How does a binder cover a surface that mixes exposed hydrophobic side chains, charged groups and a glycine-rich tail? It must bury the greasy parts without stranding polar groups away from water. That is the problem posed by this site on the sulfur carrier protein CysO from the Asgard group.

Target sequence: MANVEIITFTRIKEIIGKKKFYYEANSIEDLLNSFFEKYGDILKDEILDNDGKIKKHYRIIVNGRNINILDGFRTKLNDGDMVALMPAIAGGN

Starting 90-residue minibinder: MKKEYLLVIFYQKKKGKLSTSLYEQLVDDEGEVISETPVISVSVDNPKDEENLKKLKEEFKSKLKENGLDNILDAAMEMEDEVVSAILSQ

All structures and binding effects here are computed, not measured. Each candidate adds mutations to the template, the best binder so far, and only an improvement is carried forward. Because mutations arrive together, explanations are inferences. Residues belong to the binder unless assigned to the target.

Candidate 1. What follows from Glu4 to Phe, Leu7 to Glu, Gln12 to Tyr and Glu36 to Arg?

Result: Affinity is expected to fall sharply, and no reliable pose emerges. Glu36 pairs with target Arg59, which arginine could repel, while Glu7 puts charge where leucine meets target Met86.

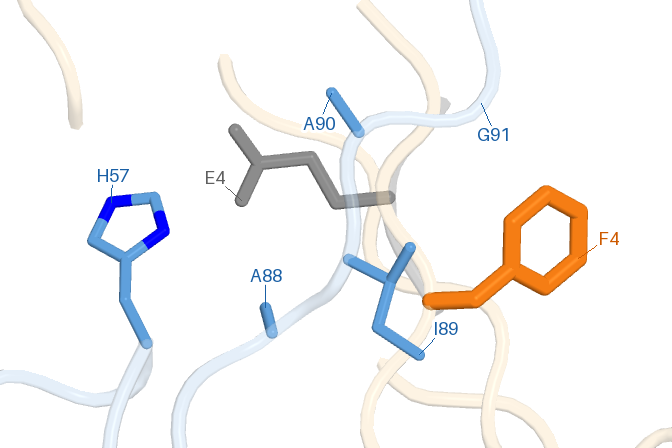
Glu4 to Phe, overlaid on the template's pose near target His57 and Ala88, with the old side chain gray, the new orange and target residues blue. Only one of the repeated predictions is pictured each time, with dashes for its possible hydrogen bonds; the text follows the consensus of the predictions, so the two can differ.

Candidate 2. What about Val8 to Thr, Gln25 to Glu, Asn71 to His and Ala75 to Glu?

Result: This set is expected to enhance affinity and becomes the template. The pose shifts. Unlike valine, Thr8 rests steadily against target Ile61 and hydrogen-bonds to the target's Gly64 backbone. Glu25 trades a bond to the target's Lys56 backbone for a salt bridge with its Arg59 and a hydrogen bond to its Asn66. Positions 71 and 75 keep their partners, so the new polar pairings are the likelier explanation.

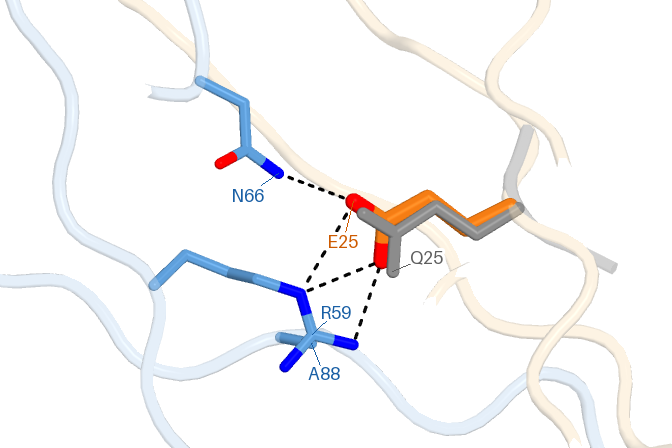
Gln25 to Glu near target Arg59 and Asn66, with the old binder overlaid on the new pose.

Candidate 3. How do Ala76 to Val and Ala86 to Ile fare?

Result: They are expected to enhance affinity and join the template. Val76 settles against target Ile89, which alanine only grazes, and Ile86 reaches target Ile7 as well as Lys19. Larger hydrophobic groups on the second helix plausibly fill space that alanine leaves open.

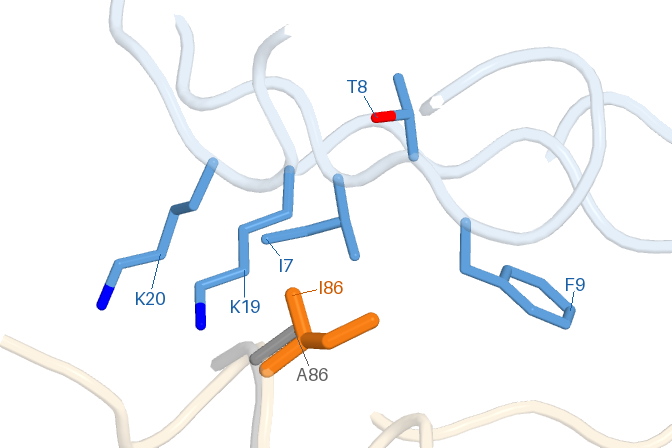
Ala86 to Ile beside target Ile7, Phe9 and Lys19.

Candidate 4. What comes of Lys3 to Arg, Tyr23 to Glu, Glu36 to Met and Val83 to Tyr?

Result: They are expected to reduce affinity greatly, leaving the pose uncertain. Methionine cannot keep the salt bridge Glu36 now makes with target Arg65, and Tyr83 may crowd target Phe9 and Met86.

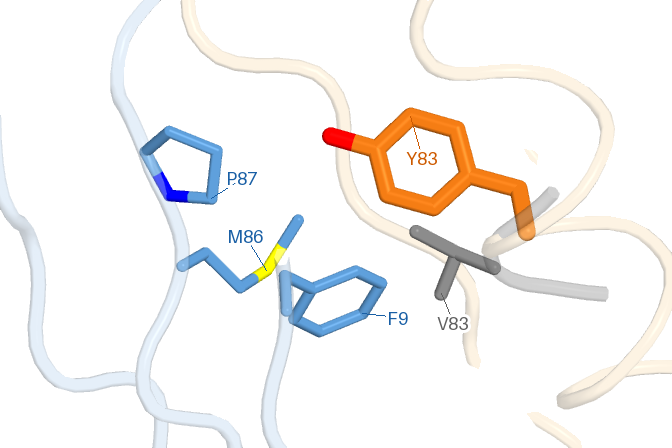
Val83 to Tyr beside target Phe9 and Met86.

Candidate 5. What happens with Lys3 to Leu, Glu4 to Phe, Phe10 to Trp and Glu82 to Arg?

Result: The combination is expected to enhance affinity and becomes the template. Position 4 exchanges a salt bridge with target Arg59 for packing against Ala88 and Ala90 of the target's tail, whose methyl groups suit an aromatic face. The other three keep their partners, although Arg82 nears the like-charged target Lys13. Added nonpolar burial may outweigh the electrostatic costs.

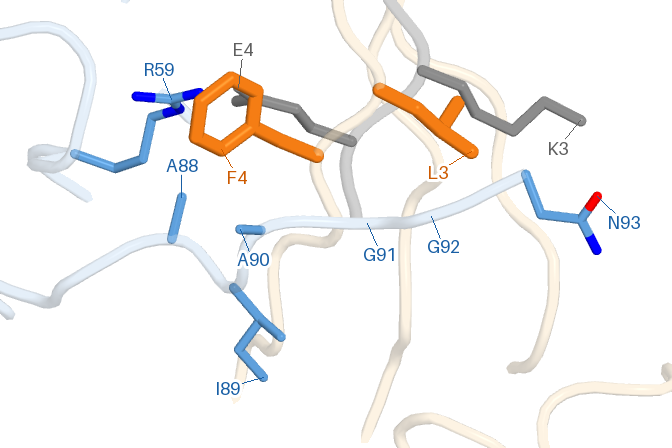
Glu4 to Phe and Lys3 to Leu along target Ala88 through Asn93.

Candidate 6. What do Leu6 to Ile and Ile86 to Thr do?

Result: A large drop in affinity is expected. Ile6, branched nearer the backbone, loses target Ile61 and Asn66 while gaining its Ala88. The smaller, polar Thr86 loses target Ile7 and Phe9. Both changes seem to uncover hydrophobic surface.

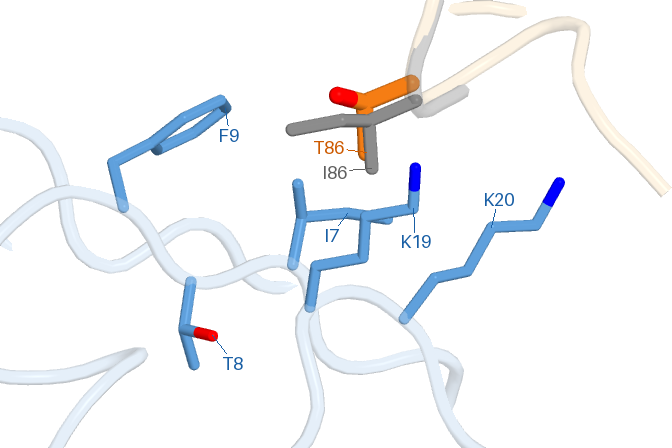
Ile86 to Thr near target Ile7, Phe9 and Lys19.

Candidate 7. How about Tyr5 to Phe, Val83 to Leu, Ile86 to Glu and Ser89 to Asn?

Result: These are expected to reduce affinity sharply. Glu86 forms a salt bridge with target Lys19 but abandons its Ile7 and Phe9, while the other three keep their contacts. The ion pair appears a poor substitute for hydrophobic packing.

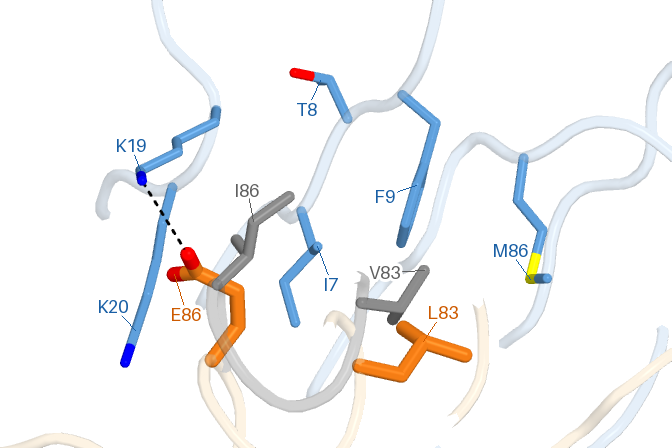
Ile86 to Glu and Val83 to Leu near target Phe9, Lys19 and Met86.

Candidate 8. What follows from Tyr5 to Leu, Trp10 to Gln, Asp29 to Trp and Arg82 to Trp?

Result: Much lower affinity is expected, with no dependable pose. Gln10 removes a ring from target Asn63 and Met82, and Trp82 may crowd target Phe9.

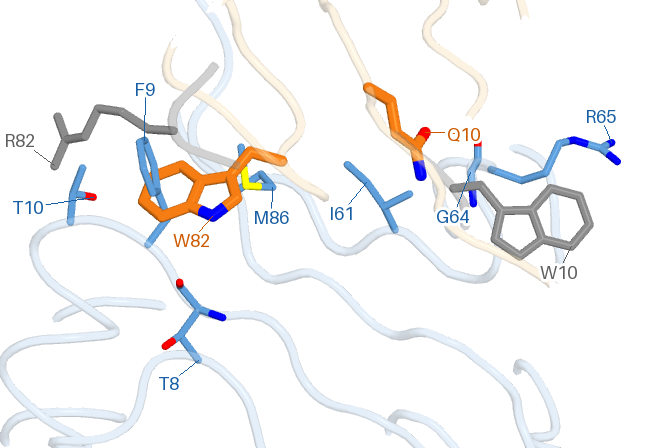
Arg82 to Trp and Trp10 to Gln, overlaid on the template's pose near target Phe9 and Gly64.

Candidate 9. What is the effect of Phe4 to Pro and Ile86 to Val?

Result: The pair is expected to reduce affinity greatly. Val86 keeps its partners, but Pro4 lets go of the tail, and the backbone hydrogen bonds from Leu3 and Tyr5 to target Gly91 and Ile89 disappear. Proline probably distorts the strand pairing.

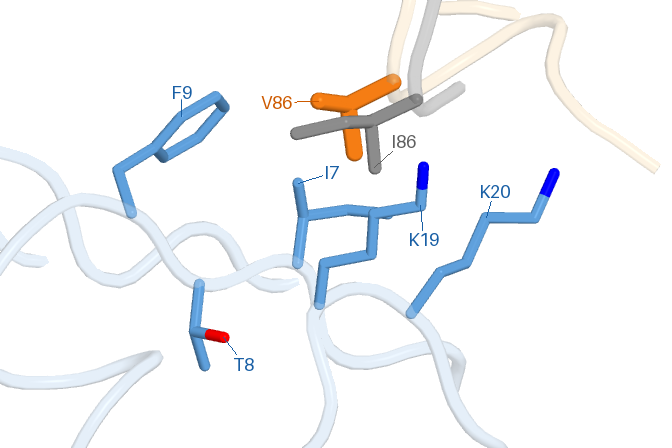
Ile86 to Val beside target Ile7, Phe9 and Lys19.

Candidate 10. How do Leu3 to Ile and Leu6 to Phe compare with the template?

Result: Affinity is expected to fall steeply. Both positions keep their contacts and add more, yet Phe4 loses target Ala88, Trp10 loses target Met82, and Glu25 loses its bond to target Asn66. The ring at 6 may displace its neighbours.

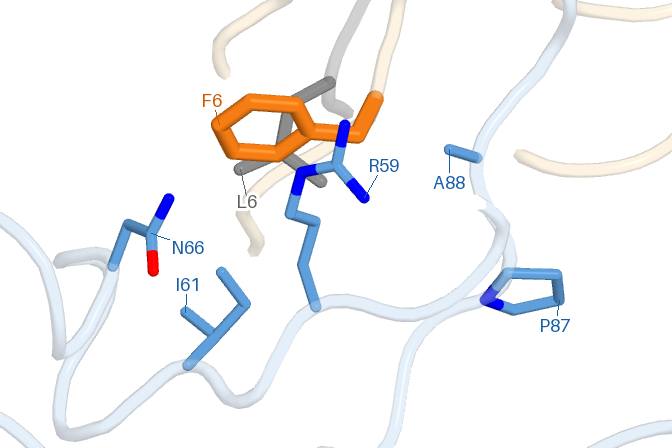
Leu6 to Phe among target Arg59, Ile61 and Asn66.

Candidate 11. What about Leu3 to Phe and Val76 to Pro?

Result: They are expected to reduce affinity severely, and no trustworthy pose is found. Proline likely disrupts the helix where valine meets target Ile89.

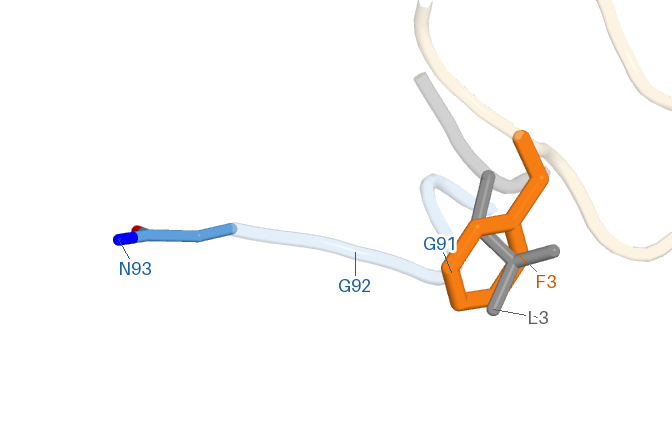
Leu3 to Phe near target Gly91, Gly92 and Asn93.

Candidate 12. What comes of Leu7 to Val, Glu25 to Gln, Val33 to Met and Ile87 to Ala?

Result: This set is expected to reduce affinity. Gln25 still hydrogen-bonds to target Arg59 but lacks the complementary charge, and Ala87 no longer reaches target Ile7 and Met82. New packing between Met33 and target Arg59 apparently cannot compensate.

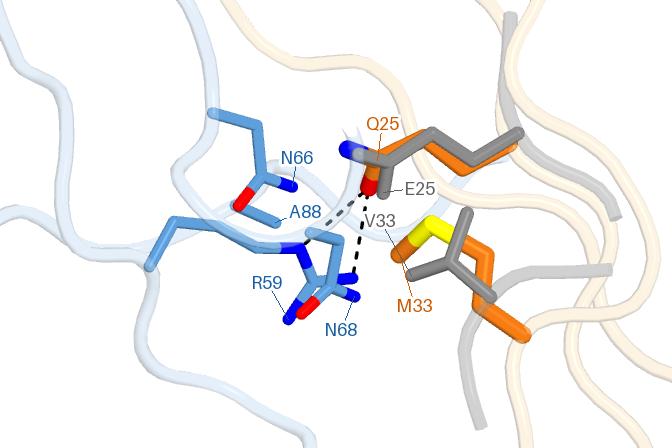
Glu25 to Gln and Val33 to Met near target Arg59, Asn66 and Asn68.

Candidate 13. What happens with Leu3 to Lys, Phe4 to Glu, Trp10 to Glu and Arg82 to Glu?

Result: A large loss of affinity is expected, despite salt bridges from Glu4 and Glu82 to target Arg59 and Lys13. Removing the two rings gives up packing against target Ala88, Ala90 and Met82, which seems to matter more.

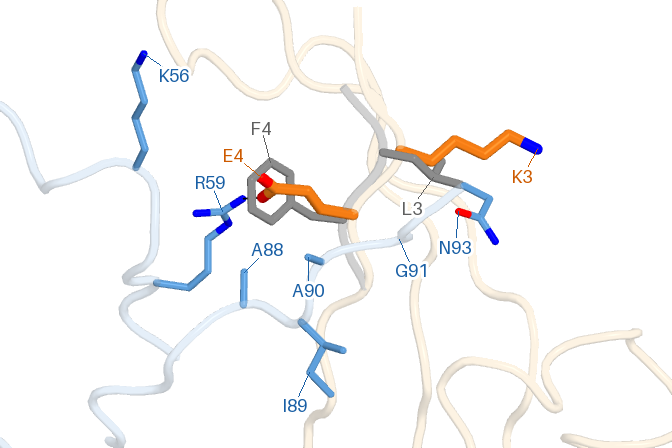
Phe4 to Glu and Leu3 to Lys near target Arg59, Ala88 and Gly91.

Candidate 14. What do Tyr5 to Phe and Val76 to Glu do?

Result: They are expected to reduce affinity greatly, and the pose is unresolved. Pressing a carboxylate against hydrophobic target Ile89 is probably costly, though the lost tyrosine hydroxyl may also count.

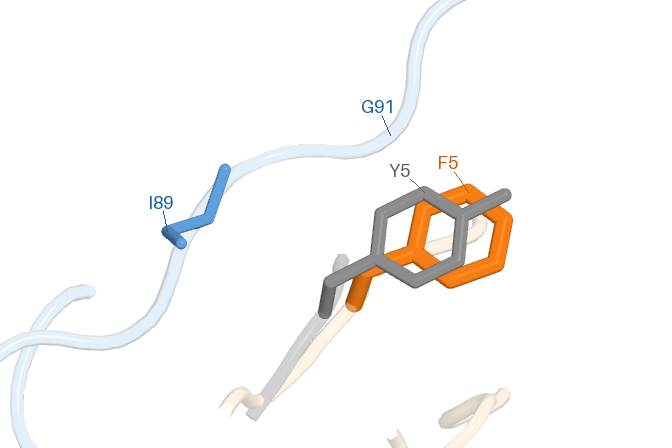
Tyr5 to Phe beside target Ile89 and Gly91.

Candidate 15. How do Leu7 to Ala and Lys13 to Arg fare?

Result: Expected affinity falls sharply. Arg13 keeps the salt bridge with target Glu5, but loses the hydrogen bond to target Tyr22 and approaches the positive target Lys20. Position 7 hardly meets the target either way, so contacts cannot explain its share.

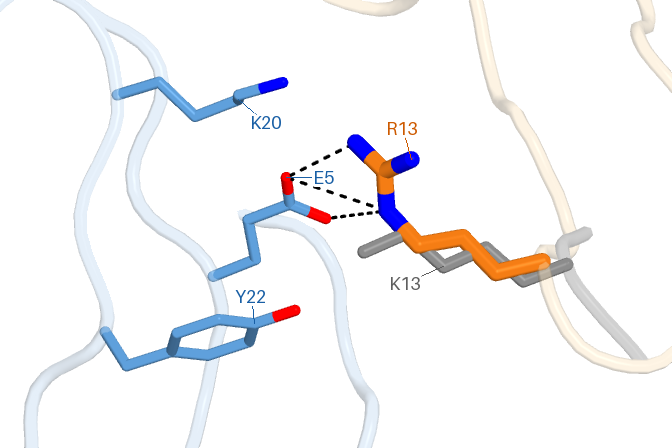
Lys13 to Arg among target Glu5, Lys20 and Tyr22.

Candidate 16. What follows from Leu3 to Tyr, Phe4 to Ile, Tyr11 to Phe and Glu25 to Asn?

Result: These are expected to reduce affinity greatly, with no credible pose. Short, neutral Asn25 cannot form the salt bridge with target Arg59, and Ile4 may fit the tail less well.

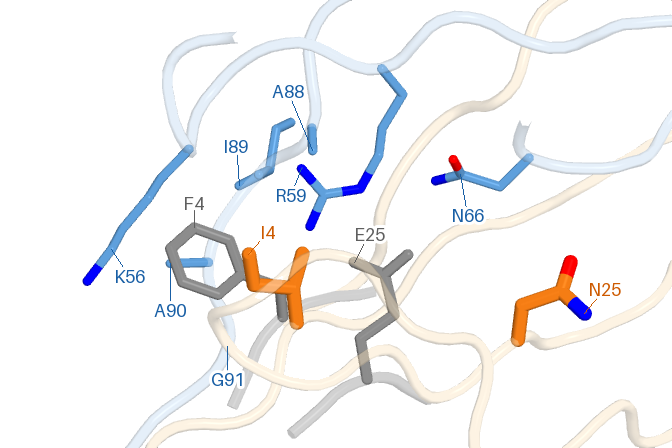
Phe4 to Ile and Glu25 to Asn near target Arg59, Asn66 and Ala88.

Candidate 17. How about Trp10 to Phe, Glu25 to Lys, Ser89 to Asn and Gln90 to Tyr?

Result: Far lower affinity is expected, and the binder cannot be placed reliably. Lys25 is a plausible cause, since it turns attraction to target Arg59 into repulsion.

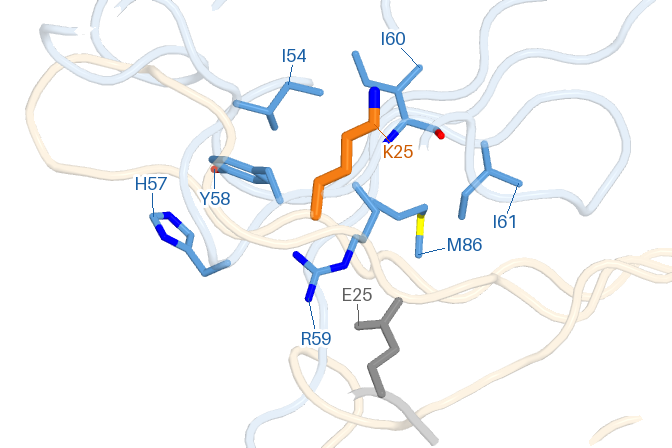
Glu25 to Lys, overlaid on the template's pose near target Arg59.

Candidate 18. What is the effect of Phe4 to Tyr and Val33 to Ile?

Result: Affinity is expected to stay about the same, so the template stands. Tyr4 covers target Ala88 and Ala90 as phenylalanine does, suggesting either ring serves. Ile33 swaps a backbone hydrogen bond to target Asn68 for packing against that residue and target Arg59.

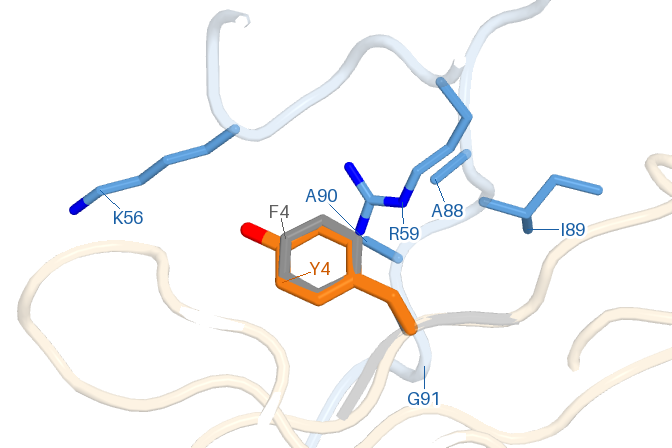
Phe4 to Tyr beside target Ala88 and Ala90.

Candidate 19. What comes of Leu3 to Lys, Thr8 to Asp, Trp10 to Asp and Ile86 to Ala?

Result: They are expected to reduce affinity sharply. In a shifted pose, Asp8 and Asp10 pair with target Arg59 and Arg65 but forfeit its Ile61, Gly64 and Met82, while Ala86 only skims the surface. Again, salt bridges seem not to repay lost packing.

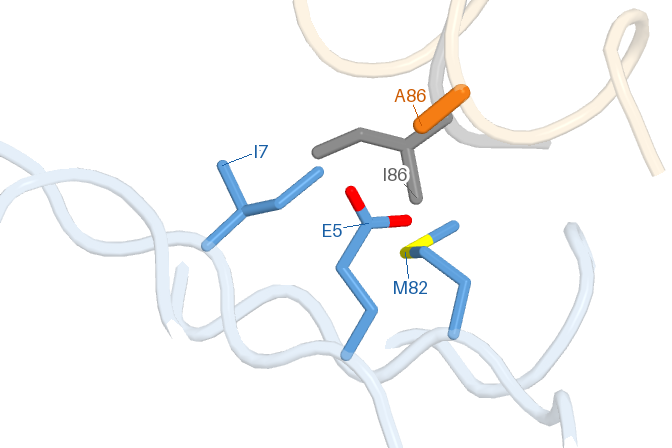
Ile86 to Ala near target Glu5, Ile7 and Met82, with the old binder overlaid on the new pose.

The best design is candidate 5, which also carries the mutations of candidates 2 and 3. It is predicted to bind far better than the start, with a confidently modelled interface.

Final sequence: MKLFYLLTIWYQKKKGKLSTSLYEELVDDEGEVISETPVISVSVDNPKDEENLKKLKEEFKSKLKENGLDHILDEVMEMEDRVVSIILSQ

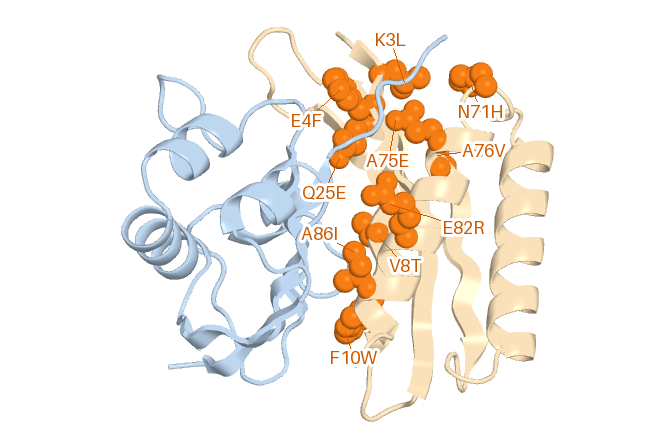
The final complex, with the target pale blue, the binder pale orange and side chains that differ from the start as orange spheres.

The predictions favor a first strand that pairs with the target's tail through the backbone at positions 3 and 5, with an aromatic ring at 4. Along that strand, they favor leucine at 6 and threonine at 8 over target Ile61, and tryptophan at 10 against target Met82. On the helix, hydrophobic Val76, Met79, Val83, Ile86 and Ile87 cover target Ile89, Met86, Phe9 and Ile7. The favored charges make both a salt bridge and a hydrogen bond: Glu25 with target Arg59 and Asn66, and Lys13 with target Glu5 and Tyr22.

Although no mutation is tested alone, the predictions argue against proline in the strand or helix, rings at 6 or 83, loss of the negative charge at 25, and trading hydrophobic packing for extra salt bridges.